The target is a NimA-like FMN-containing flavoprotein from Nocardioides, with the sequence: MEELDAGECWRLLGEAAVGRLAWCEADGPVLIPVNHAVADGVLLLRTAPWTSLVTHVDDSPVAYEVDGSDPGTRTGWSVLVRGRAEVSYAADRHASDSHAPDPWPDPWPDRSHAALVRIHPDEVAGRRLTR

The starting design is a 92-residue minibinder: SNVENLTLEEMIEEYKKSIEEAKELLKNHRDELTDEEIEELEDLIEVLEDQLEDLKEMEEEEEERLKIFKMMFLGGRRILNRIIRRARARAQ

Predicted complex (target, then binder):
């Protein structure tokens, strides 16, 4: 097992498209899979505005985890980001979103907007396992 | 929360109050906000107004849909409250 440096962690985060976002609610932790993108050391997520994520994570600590494997070398890796989330609403469906699309359906008329989540990292840690 | 028990008519009123609060903040306290916060607030107002318009067209029998509007309201409320808290902290 090998620790990854920060540069390698961010490279792996940027290559991955899906991770797991975790936060705490009053009755316990919640963890969901989400698509993400990376820009300038910040994790970017887009989600439906009617999720409990939007009501709980703004201005609060969160964790984000990505993992993967390389079948050719039979190695596994994981990256954990701990940071602070900030939520904003996307007001215009023409607003640029070059990141992975939000997979959740929008149950509203076309005027409904997505929620954007930025995770500002406090800690980034990664590990690599070899067979 | 208190929101969970509100009727459709009461939720419409809560949306209106929050939109007005956000507009008043932009109108009367703009110099207390960062440029990023101003943009966030403008976007929030637009989204809340769109949600309110949809809410006004809803029927009382749509209980599950009303729950969704309640969740979106709480999300918007949290964003607005954070903007206000940070502006007040900078003033002190």
């Amino acid at each position: 097992m090998e620790e990854l440096d920060a540069g390698e962690c961010w490279r792996l985060l940027g290559e991955a498209a899906v991770g797991r976002l975790a936060w705490c609610e009053a009755d316990g932790p919640v963890l969901i899979p989400v698509n993400h993108a990376v820009a300038d050391g910040v994790l970017l997520l887009r989600t439906a505005p009617w999720t409990s994520l939007v009501t709980h994570v703004d201005d609060s600590p969160v964790a984000y985890e990505v993992d993967g494997s390389d079948p050719g070398t039979r190695t596994g890796w994981s990256v954990l980001v701990r940071g602070r989330a900030e939520v904003s609403y996307a007001a215009d469906r023409h607003a640029s979103d070059s990141h992975a699309p939000d997979p959740w359906p929008d149950p509203w008329p076309d005027r409904s907007h997505a929620a954007l989540v930025r995770i500002h990292p406090d800690e980034v840690a990664g590990r690599r396992l070899t067979r | 929360s208190n929101v969970e028990n509100l009727t459709l008519e009461e939720m419409i009123e809560e949306y209106k109050k929050s939109i007005e609060e956000a507009k008043e903040l932009l109108k009367n306290h703009r110099d207390e906000l960062t440029d990023e916060e101003i943009e966030e607030l403008e976007d929030l107002i637009e989204v809340l107004e769109d949600q309110l318009e949809d809410l006004k067209e809803m029927e009382e029998e749509e209980e599950e849909r009303l729950k969704i509007f309640k969740m979106m309201f709480l999300g918007g409320r949290r964003i607005l409250n954070r903007i206000i808290r940070r502006a007040r902290a900078r003033a002190q």

All structures and binding changes described here are computational predictions, not experimental observations.

The binder meets the target with its second and third helices. At the center, binder Leu44, Val47 and Ile79 gather around target Tyr89, and binder Met72 rests on target Pro49 and Trp50. On one side, binder Arg78, Arg82, Arg85 and Arg86 face an acidic patch formed by target Asp58, Asp59 and Glu86. On the other, acidic residues of the second helix approach target Arg111. Each variant is compared with the parent sequence, meaning the best design up to that point.

With arginine in place of Glu40 and glutamate in place of Phe69, the first variant underperforms in silico. Binder Glu40 only grazes target Val87 and Ser88, whereas the arginine lies against Ser88 and brings a positive charge near target Arg118. Repulsion is a plausible cost, though position 69, which has no lasting target contact in either form, may also contribute.

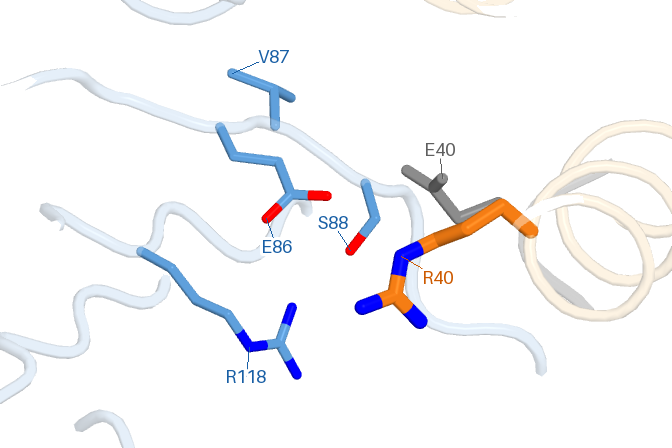
Arginine (orange) in place of binder Glu40 (gray), with target Val87, Ser88 and Arg118 in blue. The close-ups each come from a single predicted structure, whose polar contacts are dashed; a bond that most other predictions lack is treated as absent in the text.

Methionine in place of Gly75 is predicted to weaken binding greatly. The glycine lies just within reach of target Val54, Thr55 and Tyr89, and with methionine there the binder has no reliable placement. The third helix probably runs too close to the target to admit a long side chain.

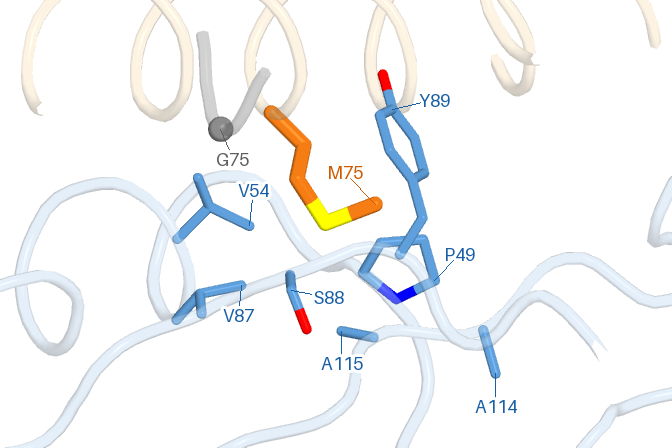
Methionine in place of binder Gly75, with target Pro49, Val54 and Tyr89.

Tyrosine in place of Leu44, combined with alanine in place of Gly75, comes out behind in the prediction. The alanine settles against target Val54 and Thr55, but the tyrosine keeps little of the leucine's contact with target Tyr89. Either added bulk could disturb the fit, and the two effects cannot be separated.

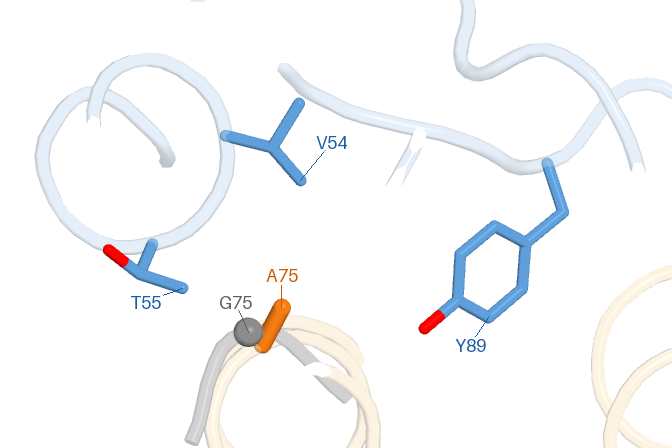
Alanine in place of binder Gly75, with target Val54, Thr55 and Tyr89.

With aspartate in place of Gly75, predicted affinity decreases sharply. No dependable bound structure emerges. Crowding near target Val54, Thr55 and Tyr89 is again a likely cause, perhaps compounded by the cost of burying a charge.

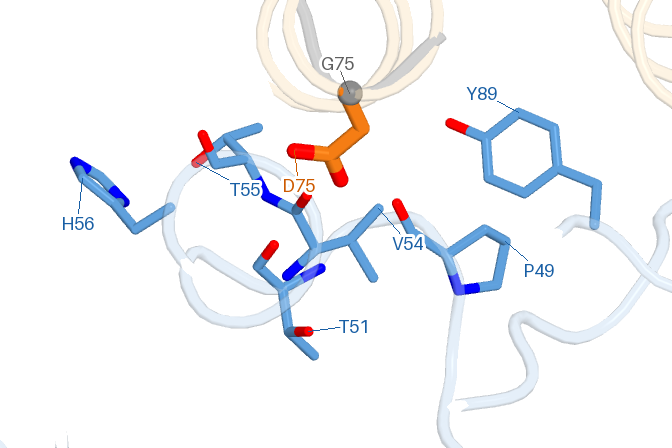
Aspartate in place of binder Gly75, overlaid on the parent's pose, with target Val54, Thr55 and Tyr89.

Phenylalanine in place of Ile79 has a strongly negative predicted effect. The isoleucine sits along target Val87, Ser88 and Tyr89, while the variant's position is uncertain. Both residues are hydrophobic, which suggests that this strand also demands a particular size and shape.

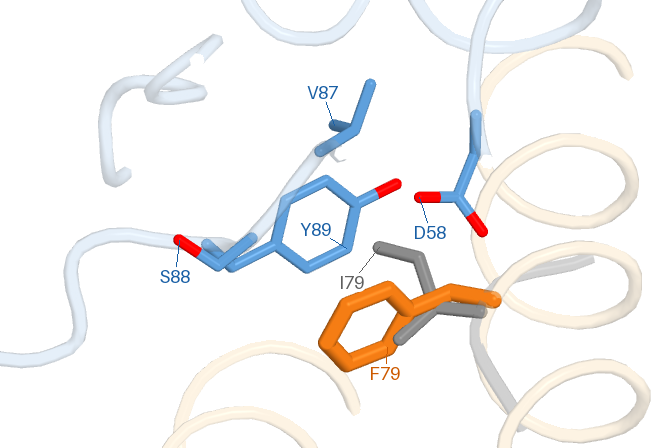
Phenylalanine in place of binder Ile79, overlaid on the parent's pose, with target Val87, Ser88 and Tyr89.

With lysine in place of Glu42 and leucine in place of Met72, the variant outperforms the starting design in silico and becomes the parent sequence. Position 72 keeps its contact with target Pro49 and its backbone hydrogen bond to Tyr89, and trades packing against Trp50 for Tyr89 and Trp108. Nearby, binder Met71 picks up target Thr51 and Thr55, although binder Leu44 and Gly76 lose their contacts with Tyr89. Branched leucine may fit better between the aromatic rings. Position 42 makes no stable target contact, but a contribution from the lysine cannot be excluded.

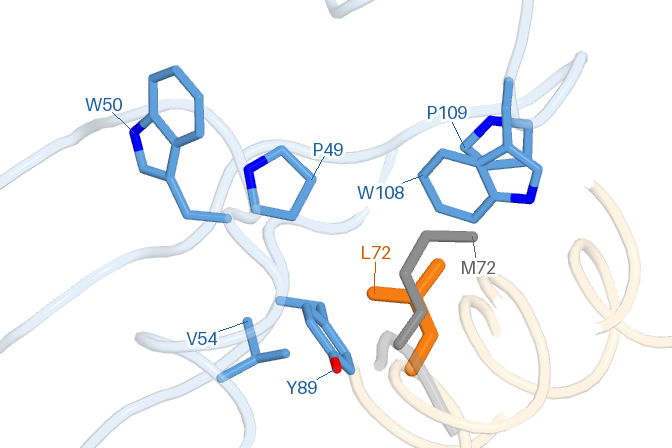
Leucine in place of binder Met72, with target Pro49, Trp50, Tyr89 and Trp108.

Proline in place of Glu46 is predicted to weaken binding. In the parent sequence, the glutamate touches target Ala91 and hydrogen bonds to the backbone of Asp92 and Arg93. Proline keeps none of this and, lacking a backbone amide hydrogen, may distort the second helix. New salt bridges elsewhere, to target Arg93 and Arg111, apparently do not compensate.

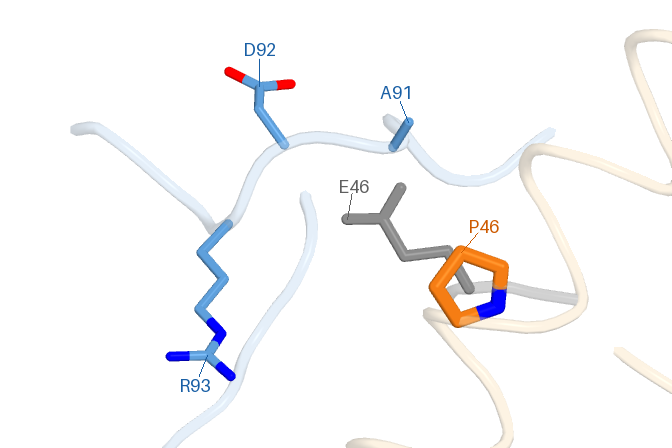
Proline in place of binder Glu46, with target Ala91, Asp92 and Arg93.

For alanine in place of Leu72, the predicted effect is negative. Leucine nestles against target Pro49, Tyr89 and Trp108, while alanine merely brushes Pro49, Trp50 and Tyr89. Although other binder residues regain some packing, this single substitution suggests that position 72 needs enough nonpolar bulk to fill the space.

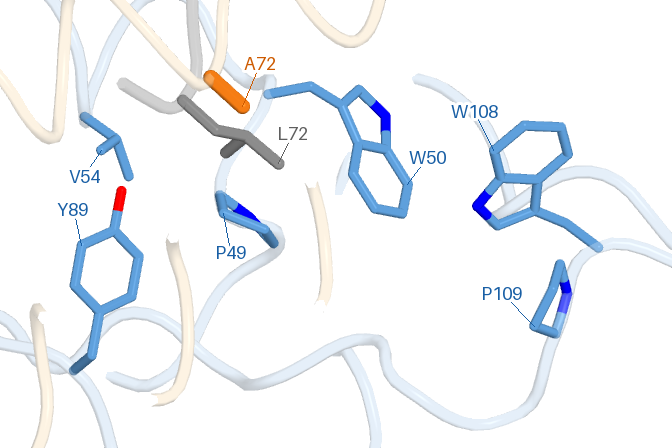
Alanine in place of binder Leu72, with target Pro49, Trp50, Tyr89 and Trp108.

Isoleucine in place of Val47 comes out far behind in the prediction. Valine fits among target Tyr89, Ala91 and His113, and one additional carbon leaves the complex poorly defined. The likely explanation is that this spot has almost no spare room.

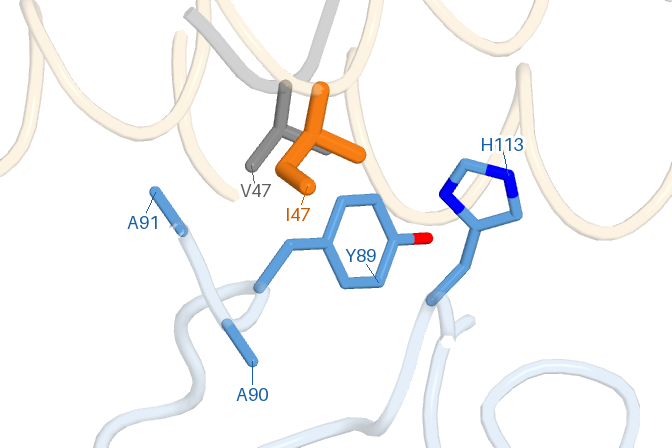
Isoleucine in place of binder Val47, with target Tyr89, Ala91 and His113.

A variant with alanine in place of Val47 and glutamate in place of Leu72 underperforms by a wide margin in silico. Both original residues lean on target Tyr89, and no trustworthy pose remains without them. Alanine may leave a gap and glutamate puts a charge in a nonpolar patch, but their shares of the loss are unknown.

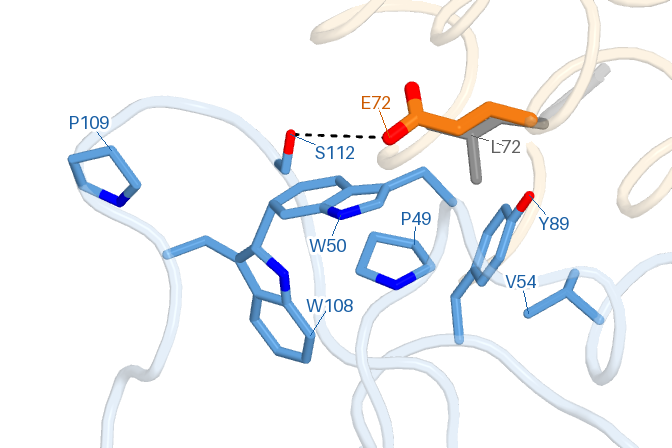
Glutamate in place of binder Leu72, with target Pro49, Tyr89 and Trp108.

With asparagine in place of Asp43, predicted affinity increases, and the substitution joins the parent sequence. The residue stays against target Ala91 but exchanges a hydrogen bond to His94 for one to the backbone of Tyr89. Unlike a carboxylate, an amide can donate a hydrogen bond, which may suit this stretch of backbone. The rest of the helix adjusts too: binder Leu44 returns to target Tyr89, binder Glu40 meets target Ser88, and binder Glu36 forms a salt bridge with target Arg118. Binder Glu46 loses its contacts with target Ala91 and Asp92, while binder Asp50 escapes the like charge of Asp92.

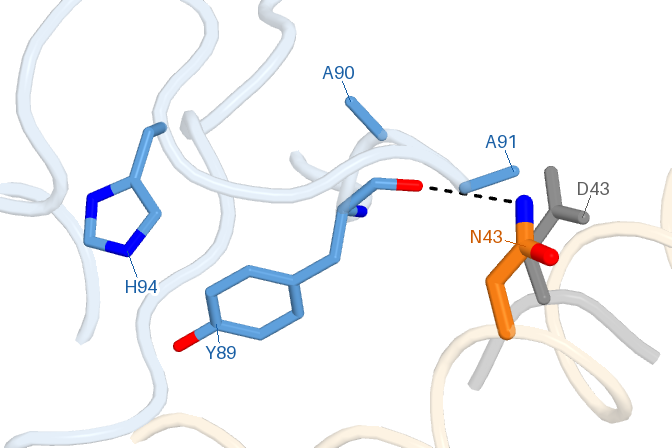
Asparagine in place of binder Asp43, with target Tyr89, Ala91 and His94.

Lysine in place of Asp50, together with asparagine in place of Arg82, is predicted to weaken binding severely. In the parent sequence, binder Asp50 pairs with target Arg93, and binder Arg82 pairs with target Asp58 while hydrogen bonding to the backbone of target Val87. The variant cannot be placed with confidence. Removing complementary charges on both sides of the site is a plausible cause, though neither substitution is tested alone.

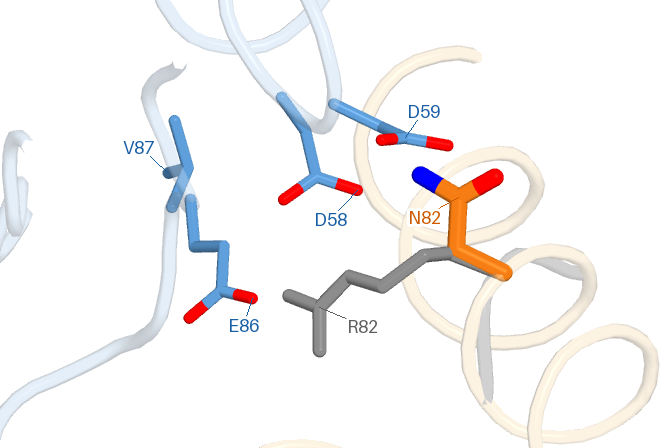
Asparagine in place of binder Arg82, overlaid on the parent's pose, with target Asp58, Asp59 and Val87.

With proline in place of Arg86, predicted affinity decreases steeply. The arginine forms salt bridges with target Asp59 and Glu86, and the proline variant has no well-defined binding mode. The lost charge, a disrupted third helix, or both could be responsible.

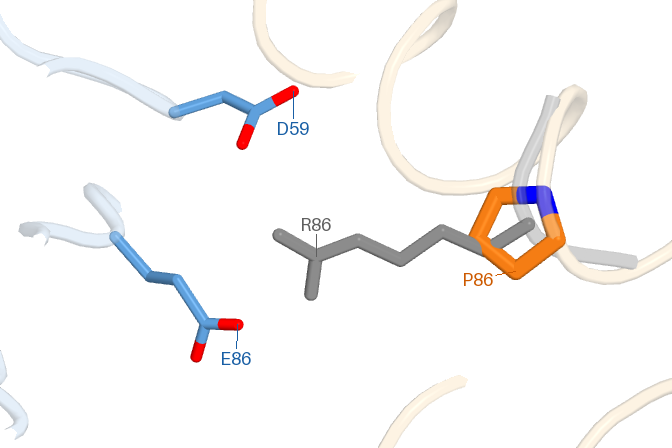
Proline in place of binder Arg86, overlaid on the parent's pose, with target Asp59 and Glu86.

Leucine in place of Glu40, paired with proline in place of Glu53, has a large negative predicted effect. The original contacts are modest, with binder Glu40 against target Ser88 and binder Glu53 scarcely reaching target Arg111, yet the variant's pose is unresolved. Those contacts hardly explain so large a loss. Proline within the second helix is a reasonable suspect, but the leucine may matter as well.

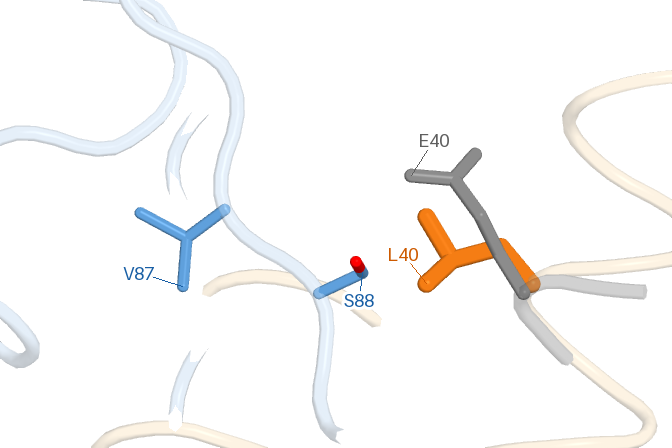
Leucine in place of binder Glu40, with target Val87 and Ser88.

Aspartate in place of Glu40 is predicted to strengthen binding and is carried forward in the parent sequence. It keeps the contact with target Ser88 and adds a salt bridge to target Arg118, against which binder Glu36 now also rests. Since the charge is unchanged, the shorter side chain probably positions its carboxylate better. This agrees with the repulsion inferred for arginine at the same position.

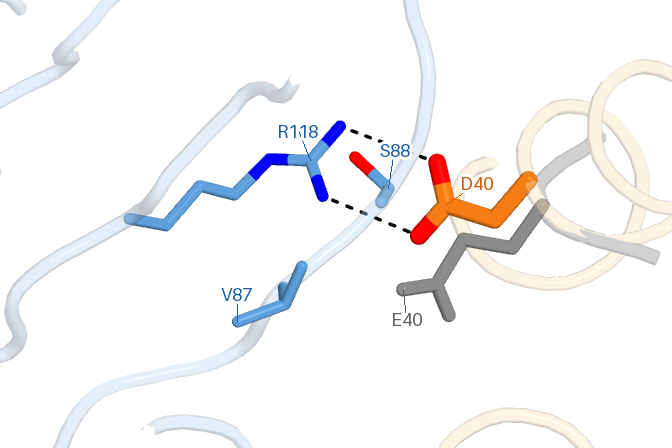
Aspartate in place of binder Glu40, with target Val87, Ser88 and Arg118.

With alanine in place of Leu44 and glutamine in place of Ile79, the variant comes out far behind in the prediction. Both original residues contact target Tyr89, and the isoleucine also meets target Asp58 and Val87. No convincing complex is obtained. Shrinking one side chain and making the other polar probably erodes the hydrophobic center, although either change could dominate.

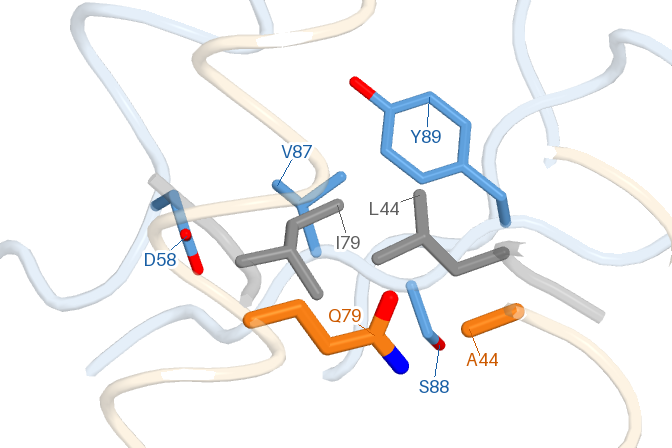
Glutamine in place of binder Ile79 and alanine in place of binder Leu44, with target Asp58, Val87 and Tyr89.

The best design overall carries Asp40, Lys42, Asn43 and Leu72, and it far outperforms the starting design in silico: SNVENLTLEEMIEEYKKSIEEAKELLKNHRDELTDEEIEDLKNLIEVLEDQLEDLKEMEEEEEERLKIFKMLFLGGRRILNRIIRRARARAQ

Its interface is predicted with confidence. In this model, binder Met71 and Leu72 both lie against target Thr51, so the leucine's earlier aromatic contacts should not be taken as fixed.

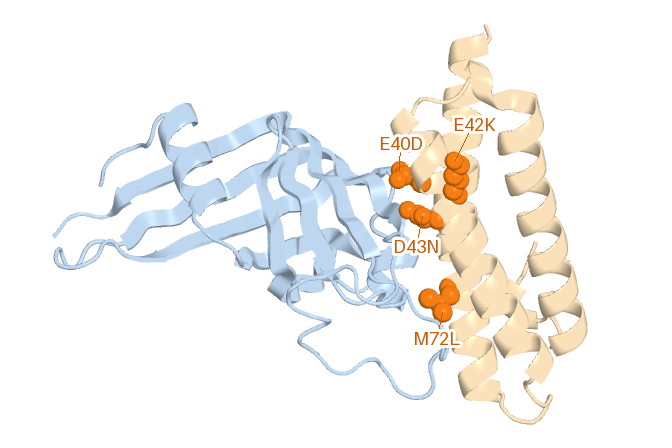
The final complex, with the target in pale blue, the binder in pale orange and the side chains that differ from the start as orange spheres.

For this target, the predictions favor a closely fitted aliphatic center, with binder Leu44, Val47 and Ile79 around target Tyr89 and a leucine-sized nonpolar residue at position 72. Glycine fares best among the residues tried at binder position 75, and a neutral amide at 43 is preferred to the acid, apparently because it engages the target backbone.

Around that center, they favor complementary charges: a short acid at binder position 40 for target Arg118, acids at 50 and 54 for target Arg93 and Arg111, and arginines at 78, 82, 85 and 86 for the target's acidic patch, though several of these are supported by modeled contacts alone. They argue against extra bulk at binder positions 47, 75 and 79, against trimming the hydrophobic contacts or making them polar, against reversing the paired charges, and against proline in either binding helix.